Mutating a nanobody against a RelB/DinJ family antitoxin

The nanobody covers a largely helical surface and an adjoining loop on its target, a type II toxin-antitoxin system RelB/DinJ family antitoxin from Enterobacteriaceae. The helices mix acidic and hydrophobic side chains, while the loop is rich in aromatics. All structures and outcomes here are model predictions, with no experimental testing behind them.

Target sequence: MMATINVRIDDEIKMTADEVLKNLDVSQTQAITAFYQYIAENKKLPFTALMSFKTQDDLLKTFNDILSEALAIALNLQVWINKSDIIDGKIIQKYYRRLDSYYSSAKEQLNFLESRTKAAQVLNALNKILTVIVDFSNFGYGYEQVKISHPEKKEFESSLFDFENRLKDSL

Starting nanobody: QLQLVESGGGLVQAGGSMRLSCAASRNLRDYRAGWHRQAPGKQRELVAKISSYFINYADSVKGRFTISRDNTKNTVYLQMNSLKVEDTAVYYCAAREGRDRPAYWGQGTQVTVSS

Predicted structure:
């Protein structure tokens, strides 16, 4: 027994999608069937499709929640940095990778926000923190221990303060 | 691809001075660059680095070495003064464009400090 799906789609969207499917040699039926199979097997919508069903307030809340977690991680890294002038590079790399993961997630969310200017500034502030971490950590050069100078600690502190303030203004 | 070419190495007497140059193949206004060295039988160590934010030196060279750059020539310099025998090493220029890109390394230039 076969079921049918009937939908109304904006003409320009449908025309663009049909051209892409034609270039991929995929029929409309094949594409829609694969989408339903994904939902049935995974019990969820694909990430991109899920974003289209959320309000702008919901998307901004998700964006800010991601960055609030990043702030907590960066504050914890500051505690480590303030304890000693010499730190195990593996510890710094662990924090960097966690922060970079949150950055990447927030960057993806940014693509779905209609009003992006303030959100982009908050994300740029996090990117600056990540850049400062790379600059004092010597990532990619293979060194095991990291000596962090007082000016480098102050630059990290300054970048963290800026990120925190911009995030508060976005909330 | 970024290419880095070191020059300026050679033989120098202790107490002398030498300037190393690292020419980059393209203009990198916000790149991070550094000088590293490796003496025979030892691990490579950072000597000096320069970024948009700060210049840092290894403790063993502070006050004697100065890193600088000339963006009009796409070149990073290491001025080495008051050279000691323990500064003898192969000196490598390294640079990184952005935080998520791997480092590019030069081929190295030998610096030998004789007593």
């Amino acid at each position: 027994m076969m079921a049918t799906i009937n939908v109304r789609i904006d003409d320009e969207i449908k025309m663009t999608a049909d051209e892409v499917l034609k270039n991929l040699d995929v029929s409309q039926t094949q594409a829609i069937t694969a989408f339903y199979q994904y939902i049935a097997e995974n019990k969820k919508l694909p990430f991109t499709a899920l974003m289209s069903f959320k309000t702008q307030d919901d998307l901004l809340k998700t964006f800010n929640d991601i960055l609030s977690e990043a702030l907590a991680i960066a504050l914890n890294l500051q505690v480590w940095i303030n304890k000693s002038d010499i730190i195990d590079g593996k510890i710094i790399q662990k924090y960097y990778r966690r922060l970079d993961s949150y950055y990447s997630s927030a960057k993806e969310q940014l693509n779905f926000l209609e009003s992006r200017t303030k959100a982009a500034q908050v994300l740029n502030a996090l990117n600056k923190i990540l850049t400062v971490i790379v600059d004092f950590s010597n990532f990619g050069y293979g060194y095991e221990q990291v000596k962090i100078s007082h000016p480098e600690k102050k630059e990290f502190e300054s970048s963290l303060f800026d990120f925190e303030n911009r995030l508060k203004d976005s909330l | 691809q970024l290419q880095l070419v070191e020059s300026g190495g050679g033989l120098v007497q202790a107490g002398g001075s030498m300037r190393l140059s690292c020419a980059a193949s393209r203009n990198l206004r916000d790149y991070r660059a550094g000088w590293h060295r490796q003496a025979p039988g030892k691990q490579r160590e950072l000597v000096a680095k320069i970024s948009s934010y700060f210049i840092n030196y290894a403790d063993s060279v502070k006050g004697r070495f100065t890193i600088s750059r000339d963006n009009t020539k796409n070149t990073v310099y290491l001025q080495m003064n008051s050279l000691k025998v323990e500064d003898t090493a192969v000196y490598y220029c390294a640079a990184r464009e952005g935080r998520d890109r791997p480092a590019y390394w030069g081929q190295g230039t030998q610096v030998t400090v004789s007593s």

Numbering runs sequentially along each chain and follows no antibody scheme. Target residues are labelled as such, and all others are the nanobody's. Each step mutates the incumbent, the best design so far.

Step 1 makes K49Q and Y53H in CDR2. Status of this pair: predicted affinity greatly diminished, so the starting design stays. K49 forms a salt bridge with target E152 and hydrogen bonds to target N138 and the target D135 backbone, while Y53 rests on target K128 and E155. The mutant cannot be placed reliably. Losing the lysine's network is a plausible cause, though Y53H may contribute.

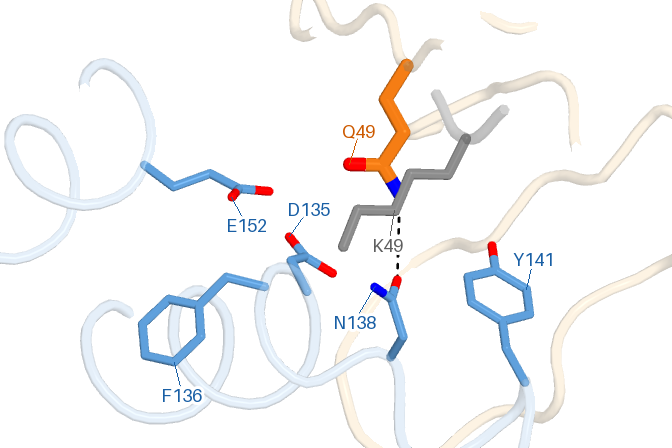
K49Q, with the old side chain in gray, the new one in orange and target residues, including D135, N138 and E152, in blue. Dashes in these pictures mark polar contacts in a single prediction; the text goes by what most predictions agree on, which may be fewer bonds.

Step 2 makes L28I in CDR1 and S51T in CDR2. Binding-wise, the variant is predicted to be about unchanged, and it is not kept. Position 28 has no lasting target contact either way. Threonine turns the serine's glancing touch on target D135 into packing, with no evident benefit.

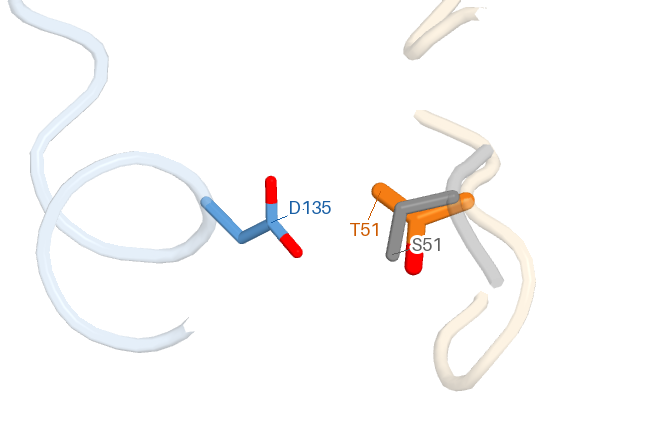
S51T beside target D135.

Step 3 makes R96V and R99Q in CDR3. Modeling suggests the binder roughly retains its affinity, and the incumbent stands. Position 96 moves from target V134 to F139. R99 has a salt bridge to target D100, hydrogen bonds and hydrophobic packing, whereas glutamine only grazes the helix. The pose shifts, bringing H36 onto target N138 and F139 and R44 onto target Y141, which may compensate.

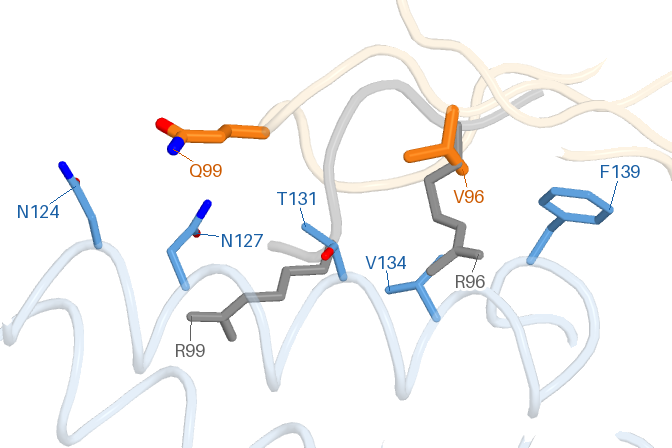
R96V and R99Q near target N127, T131, V134 and F139, with the old binder laid onto the new pose.

Step 4 makes R96N and R101L in CDR3. Status: predicted affinity improved, and both mutations carry forward. R101 has no steady partner, but leucine settles on target V134 and F139, a hydrophobic patch that suits it. N96 only brushes that patch, where R96 lay against target V134. Covering the patch with leucine probably helps, but this step does not separate the mutations.

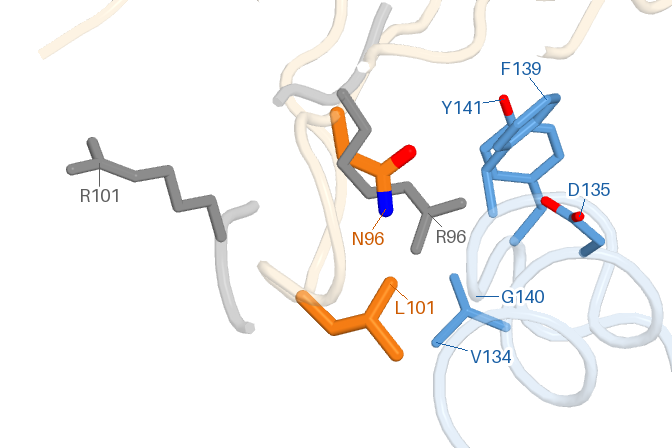
R96N and R101L with target V134, D135 and F139.

Step 5 makes A33V in CDR1 and A103W in CDR3. Predicted binding is severely impaired, and the pair is dropped. A33 skims target F139 and A103 sits against it. No dependable pose emerges for the mutant, so crowding around that ring is only an inference.

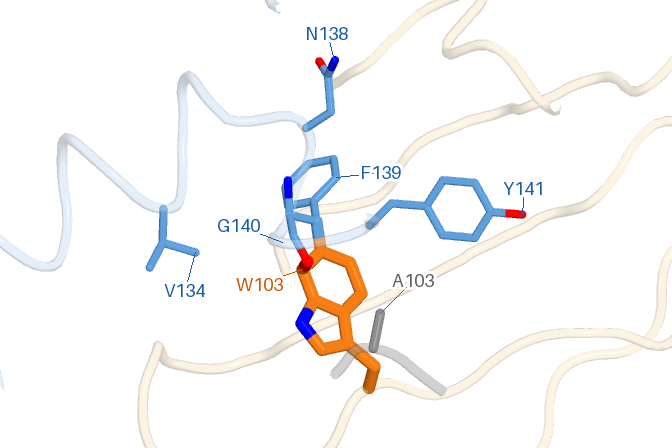
A103W near target N138, F139, G140 and Y141.

Step 6 makes F54G in CDR2. Modeling suggests affinity holds about level, so F54 stays. Glycine gives up the ring's packing on target P151, E152 and E155. Contacts rearrange elsewhere, with R32 gaining a hydrogen bond to the target T131 backbone and L46 losing one to target Y143. The ring appears dispensable here.

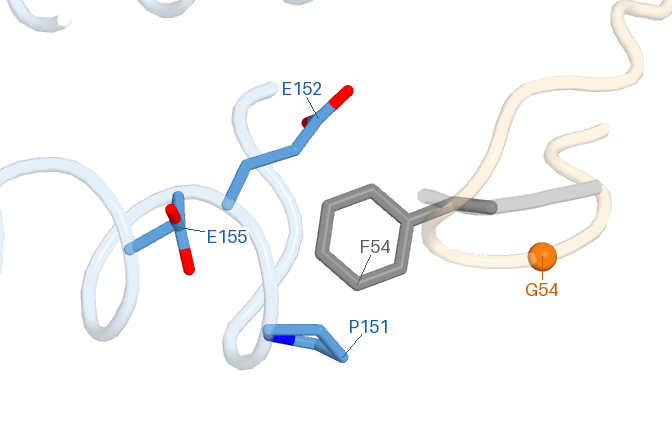
F54G opposite target P151, E152 and E155.

Step 7 makes S51T and L101D. Status: predicted affinity diminished, and neither is kept. T51 gains a hydrogen bond to target D135, but D101 loses the leucine's hold on target V134 and F139. Since S51T was tolerated in step 2, the likelier culprit is a carboxylate replacing leucine at a hydrophobic patch.

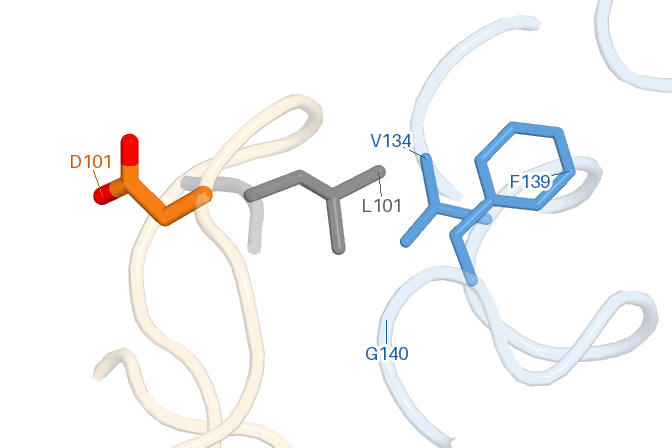
L101D with target V134, F139 and G140.

Step 8 makes K49H and N56S in CDR2. Binding-wise, the variant is predicted to be impaired, and it is set aside. Histidine, shorter and mostly uncharged, loses the lysine's hydrogen bonds and its salt bridge to target E152. N56 has only faint contacts to lose, so suspicion again falls on position 49.

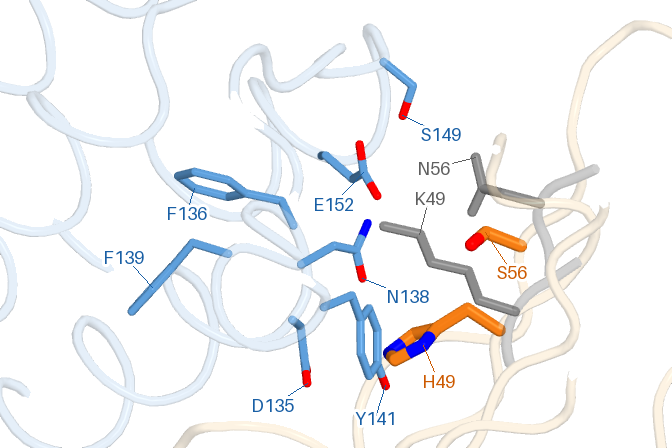
K49H and N56S near target D135, N138, S149 and E152.

Step 9 makes L28I and the reversion N96R. Modeling suggests the binder loses affinity, so N96 stays. Position 28 still lacks a steady contact. Arginine packs against target V134 and F139 and adds a salt bridge to target D135, yet R32, Y53 and R99 lose contacts. A long side chain here may cost the surrounding interface more than it adds.

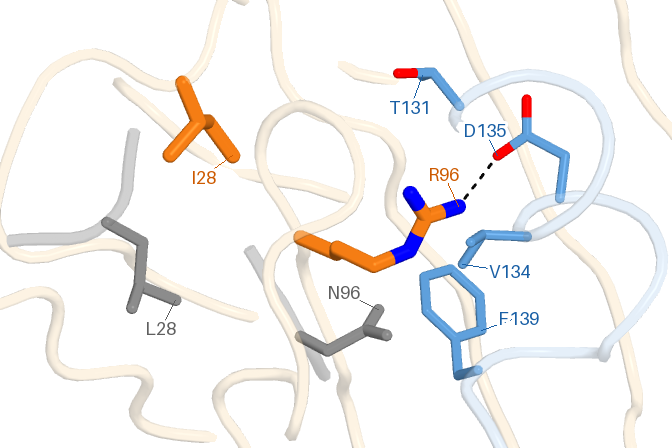
N96R and L28I, with target V134, D135 and F139.

Step 10 makes Y53A and R99K. Status: predicted affinity improved, making this the incumbent. Alanine gives up the tyrosine's contacts with target K128 and scarcely reaches target E155. Lysine preserves the salt bridge to target D100 and the backbone hydrogen bond to target Y96, and lies along target Y103, N127 and L130. L101 also picks up target G140. These contacts do not clearly explain the gain or assign it to either mutation.

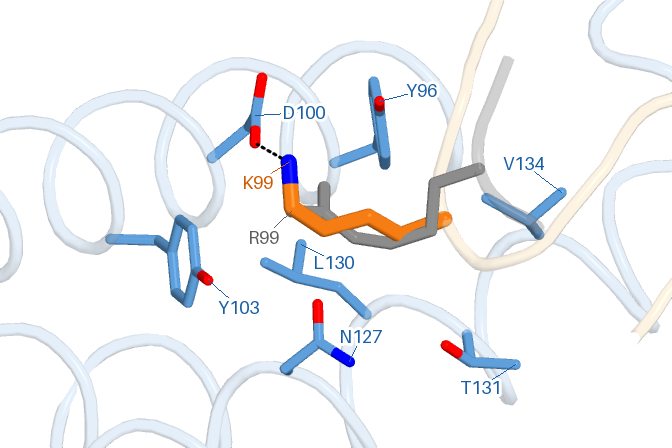
R99K among target Y96, D100, Y103, N127 and L130.

Step 11 makes D100S and A103G in CDR3. Computed binding is impaired, and the incumbent holds. The nanobody's position 100 remains marginal to the interface. Glycine trades the alanine's packing on target F139 for a hydrogen bond between their backbones. The missing methyl or added flexibility could outweigh that bond.

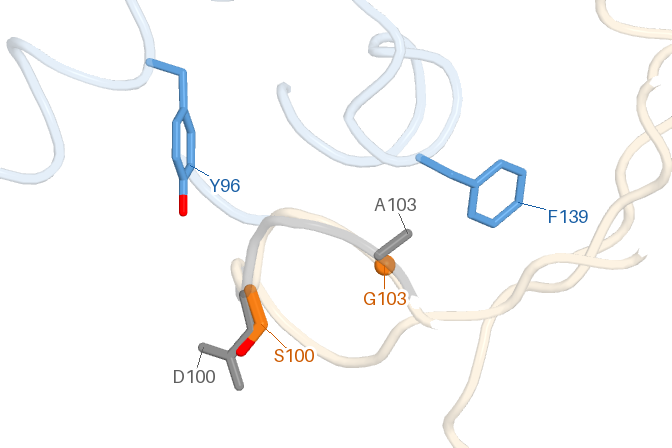
D100S and A103G with target Y96 and F139.

Step 12 makes N96T and A103G. Modeling suggests a loss of affinity, and both are discarded. T96 fits against target V134 and F139, and G103 repeats its backbone bond. However, L46 lets go of target Y143 and K49 loses its hydrogen bond to target N138. A103G is shared with the previous step, which implicates it without isolating it.

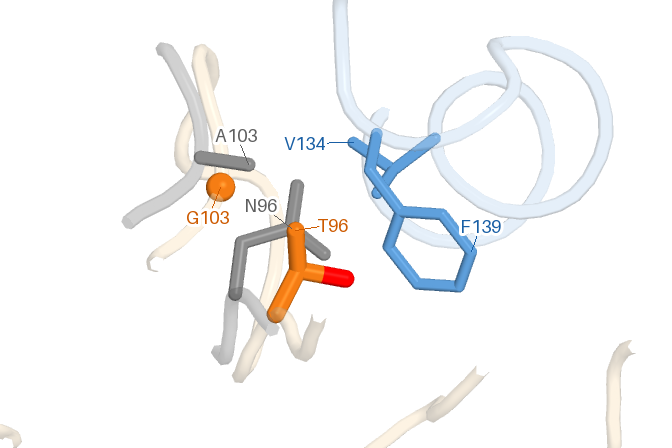
N96T and A103G beside target V134 and F139.

Step 13 makes F54Y in CDR2 and G98L in CDR3. Status: predicted affinity sharply diminished, and neither is kept. F54 covers target P151, E152 and E155, and G98 lies just within reach of target T131 and V134. Leucine might clash there or distort the loop, but the mutant's placement is too uncertain to tell.

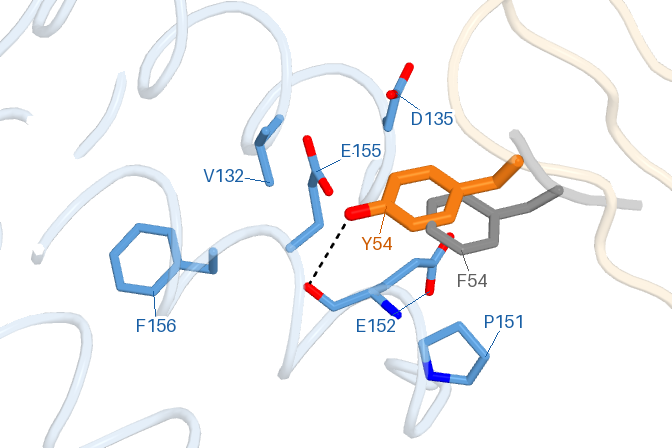
F54Y near target D135, P151, E152 and E155.

Step 14 makes R32I in CDR1. Binding-wise, the variant is predicted to be badly impaired, so R32 stays. Arginine forms a salt bridge with target D135 and stretches across target V134 and F139. Isoleucine has neither the charge nor the reach, and yields no trustworthy pose. As a lone mutation, it ties the loss directly to position 32.

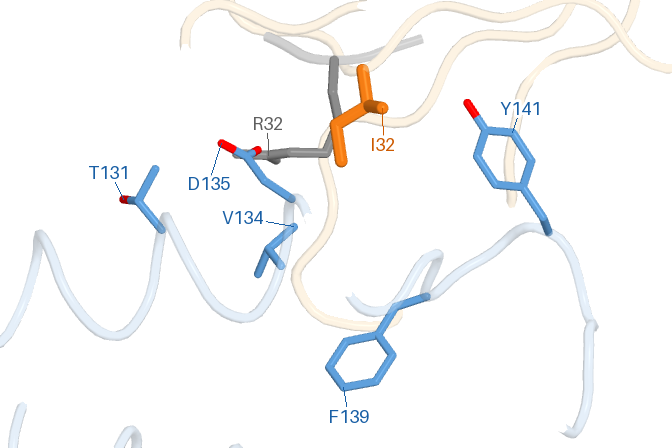
R32I with target V134, D135 and F139.

Step 15 makes F54Y and, in CDR3, A94L. Modeling suggests the binder loses affinity, and the pair is dropped. Y54 hydrogen bonds to target D135 but leaves target P151 and E155. L94 meets target F139 as alanine does, while H36 and A103 lose that ring, perhaps displaced by the larger side chain.

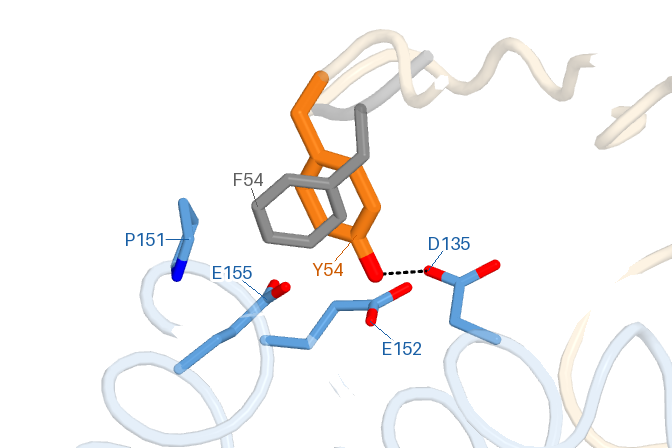
F54Y beside target D135, P151, E152 and E155.

Step 16 makes F54G on the current incumbent. Status: predicted affinity improved, and the mutation carries forward. Packing on target P151, E152 and E155 disappears from position 54. In the framework, Q43 gains a hydrogen bond to target E144 and H36 meets target N138, although L46 leaves target Y143. The same mutation was neutral in step 6, so its benefit seems to depend on Y53A, R99K or both, possibly by letting the nanobody reseat.

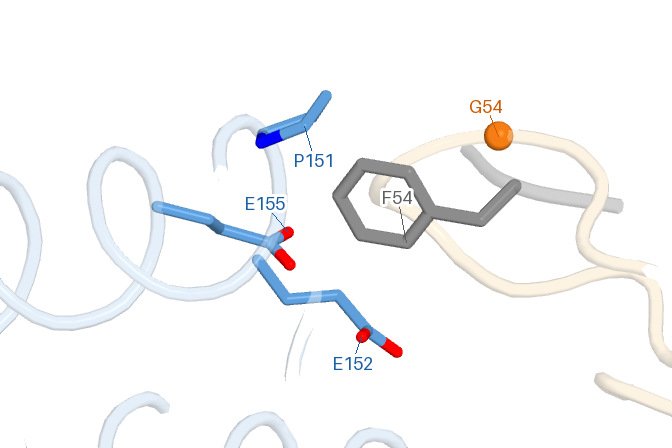
F54G with target P151, E152 and E155.

Step 17 makes R32S and G98A. Predicted binding is heavily impaired, and the incumbent stands. Serine still touches target F139 but replaces the salt bridge to target D135 with a hydrogen bond. A98 makes only light contact, and Q43 loses target E144. This fits a need for arginine at 32, although G98A may share the blame.

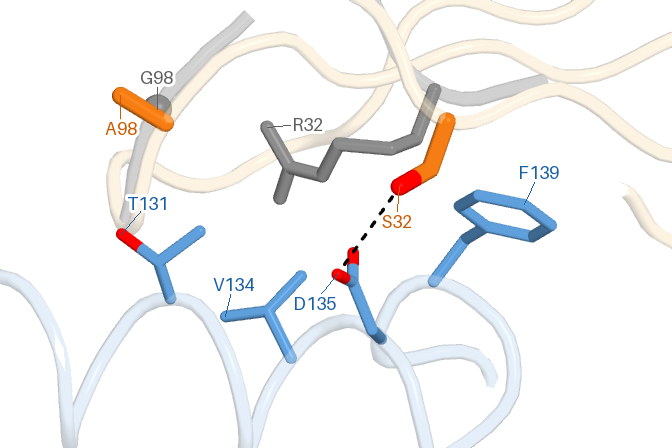
R32S and G98A near target T131, V134, D135 and F139.

Step 18 makes S51H and A94Y. Modeling suggests a large loss of affinity, and neither is kept. S51 nestles against target D135 and A94 grazes target F139. Rings may be too bulky at either site, but there is no reliable mutant pose to check.

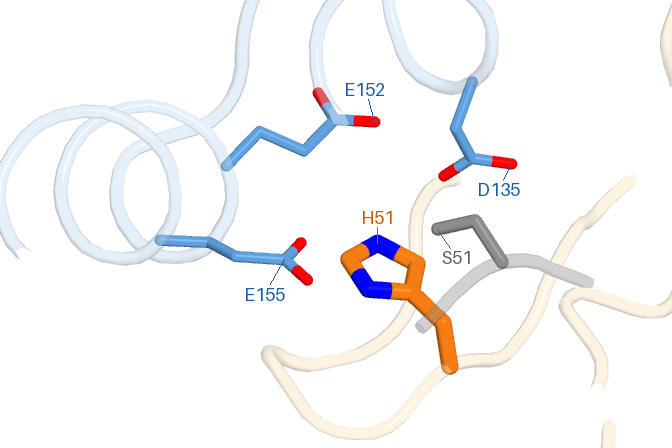
S51H near target D135, E152 and E155.

The overall best is the step 16 design, carrying Y53A, F54G, R96N, R99K and R101L. It is predicted to bind far better than the start, with moderate confidence in its modeled interface.

Final nanobody: QLQLVESGGGLVQAGGSMRLSCAASRNLRDYRAGWHRQAPGKQRELVAKISSAGINYADSVKGRFTISRDNTKNTVYLQMNSLKVEDTAVYYCAANEGKDLPAYWGQGTQVTVSS

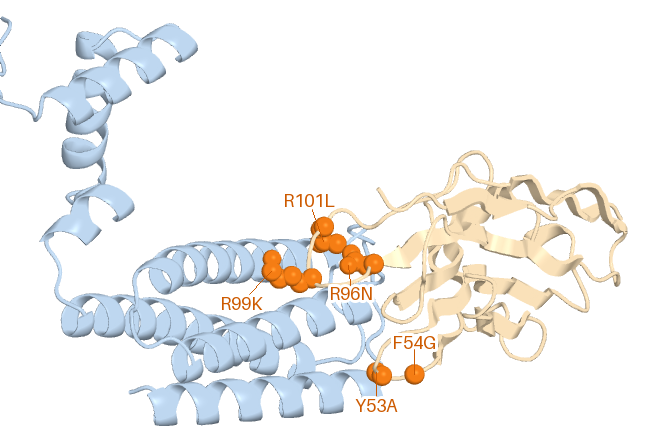
The whole final complex, with the target in pale blue, the nanobody in pale orange and side chains that differ from the start as orange spheres.

The predictions favor long, positive side chains facing this target's acidic residues: R32 at target D135, which has the clearest evidence, and K49 at target E152. K99 pairs with target D100, although step 3 suggests that bridge can be compensated for. The patch around target V134 and F139 appears to want a hydrophobic residue such as L101, with a modest N96 beside it. Framework residues H36, Q43, R44, L46 and W105 cover the target loop from N138 to E144.

Elsewhere the predictions lean toward small residues: alanine at 53 together with glycine at 54, serine or threonine at 51, alanine at 33, 94 and 103, and glycine at 98. Much of that rests on paired mutations and is tentative. They argue against replacing R32 or K49, putting an acid at 101, or enlarging the alanines around target F139. They also caution against trusting an added hydrogen bond or salt bridge, since several variants gain one and are still expected to bind more weakly.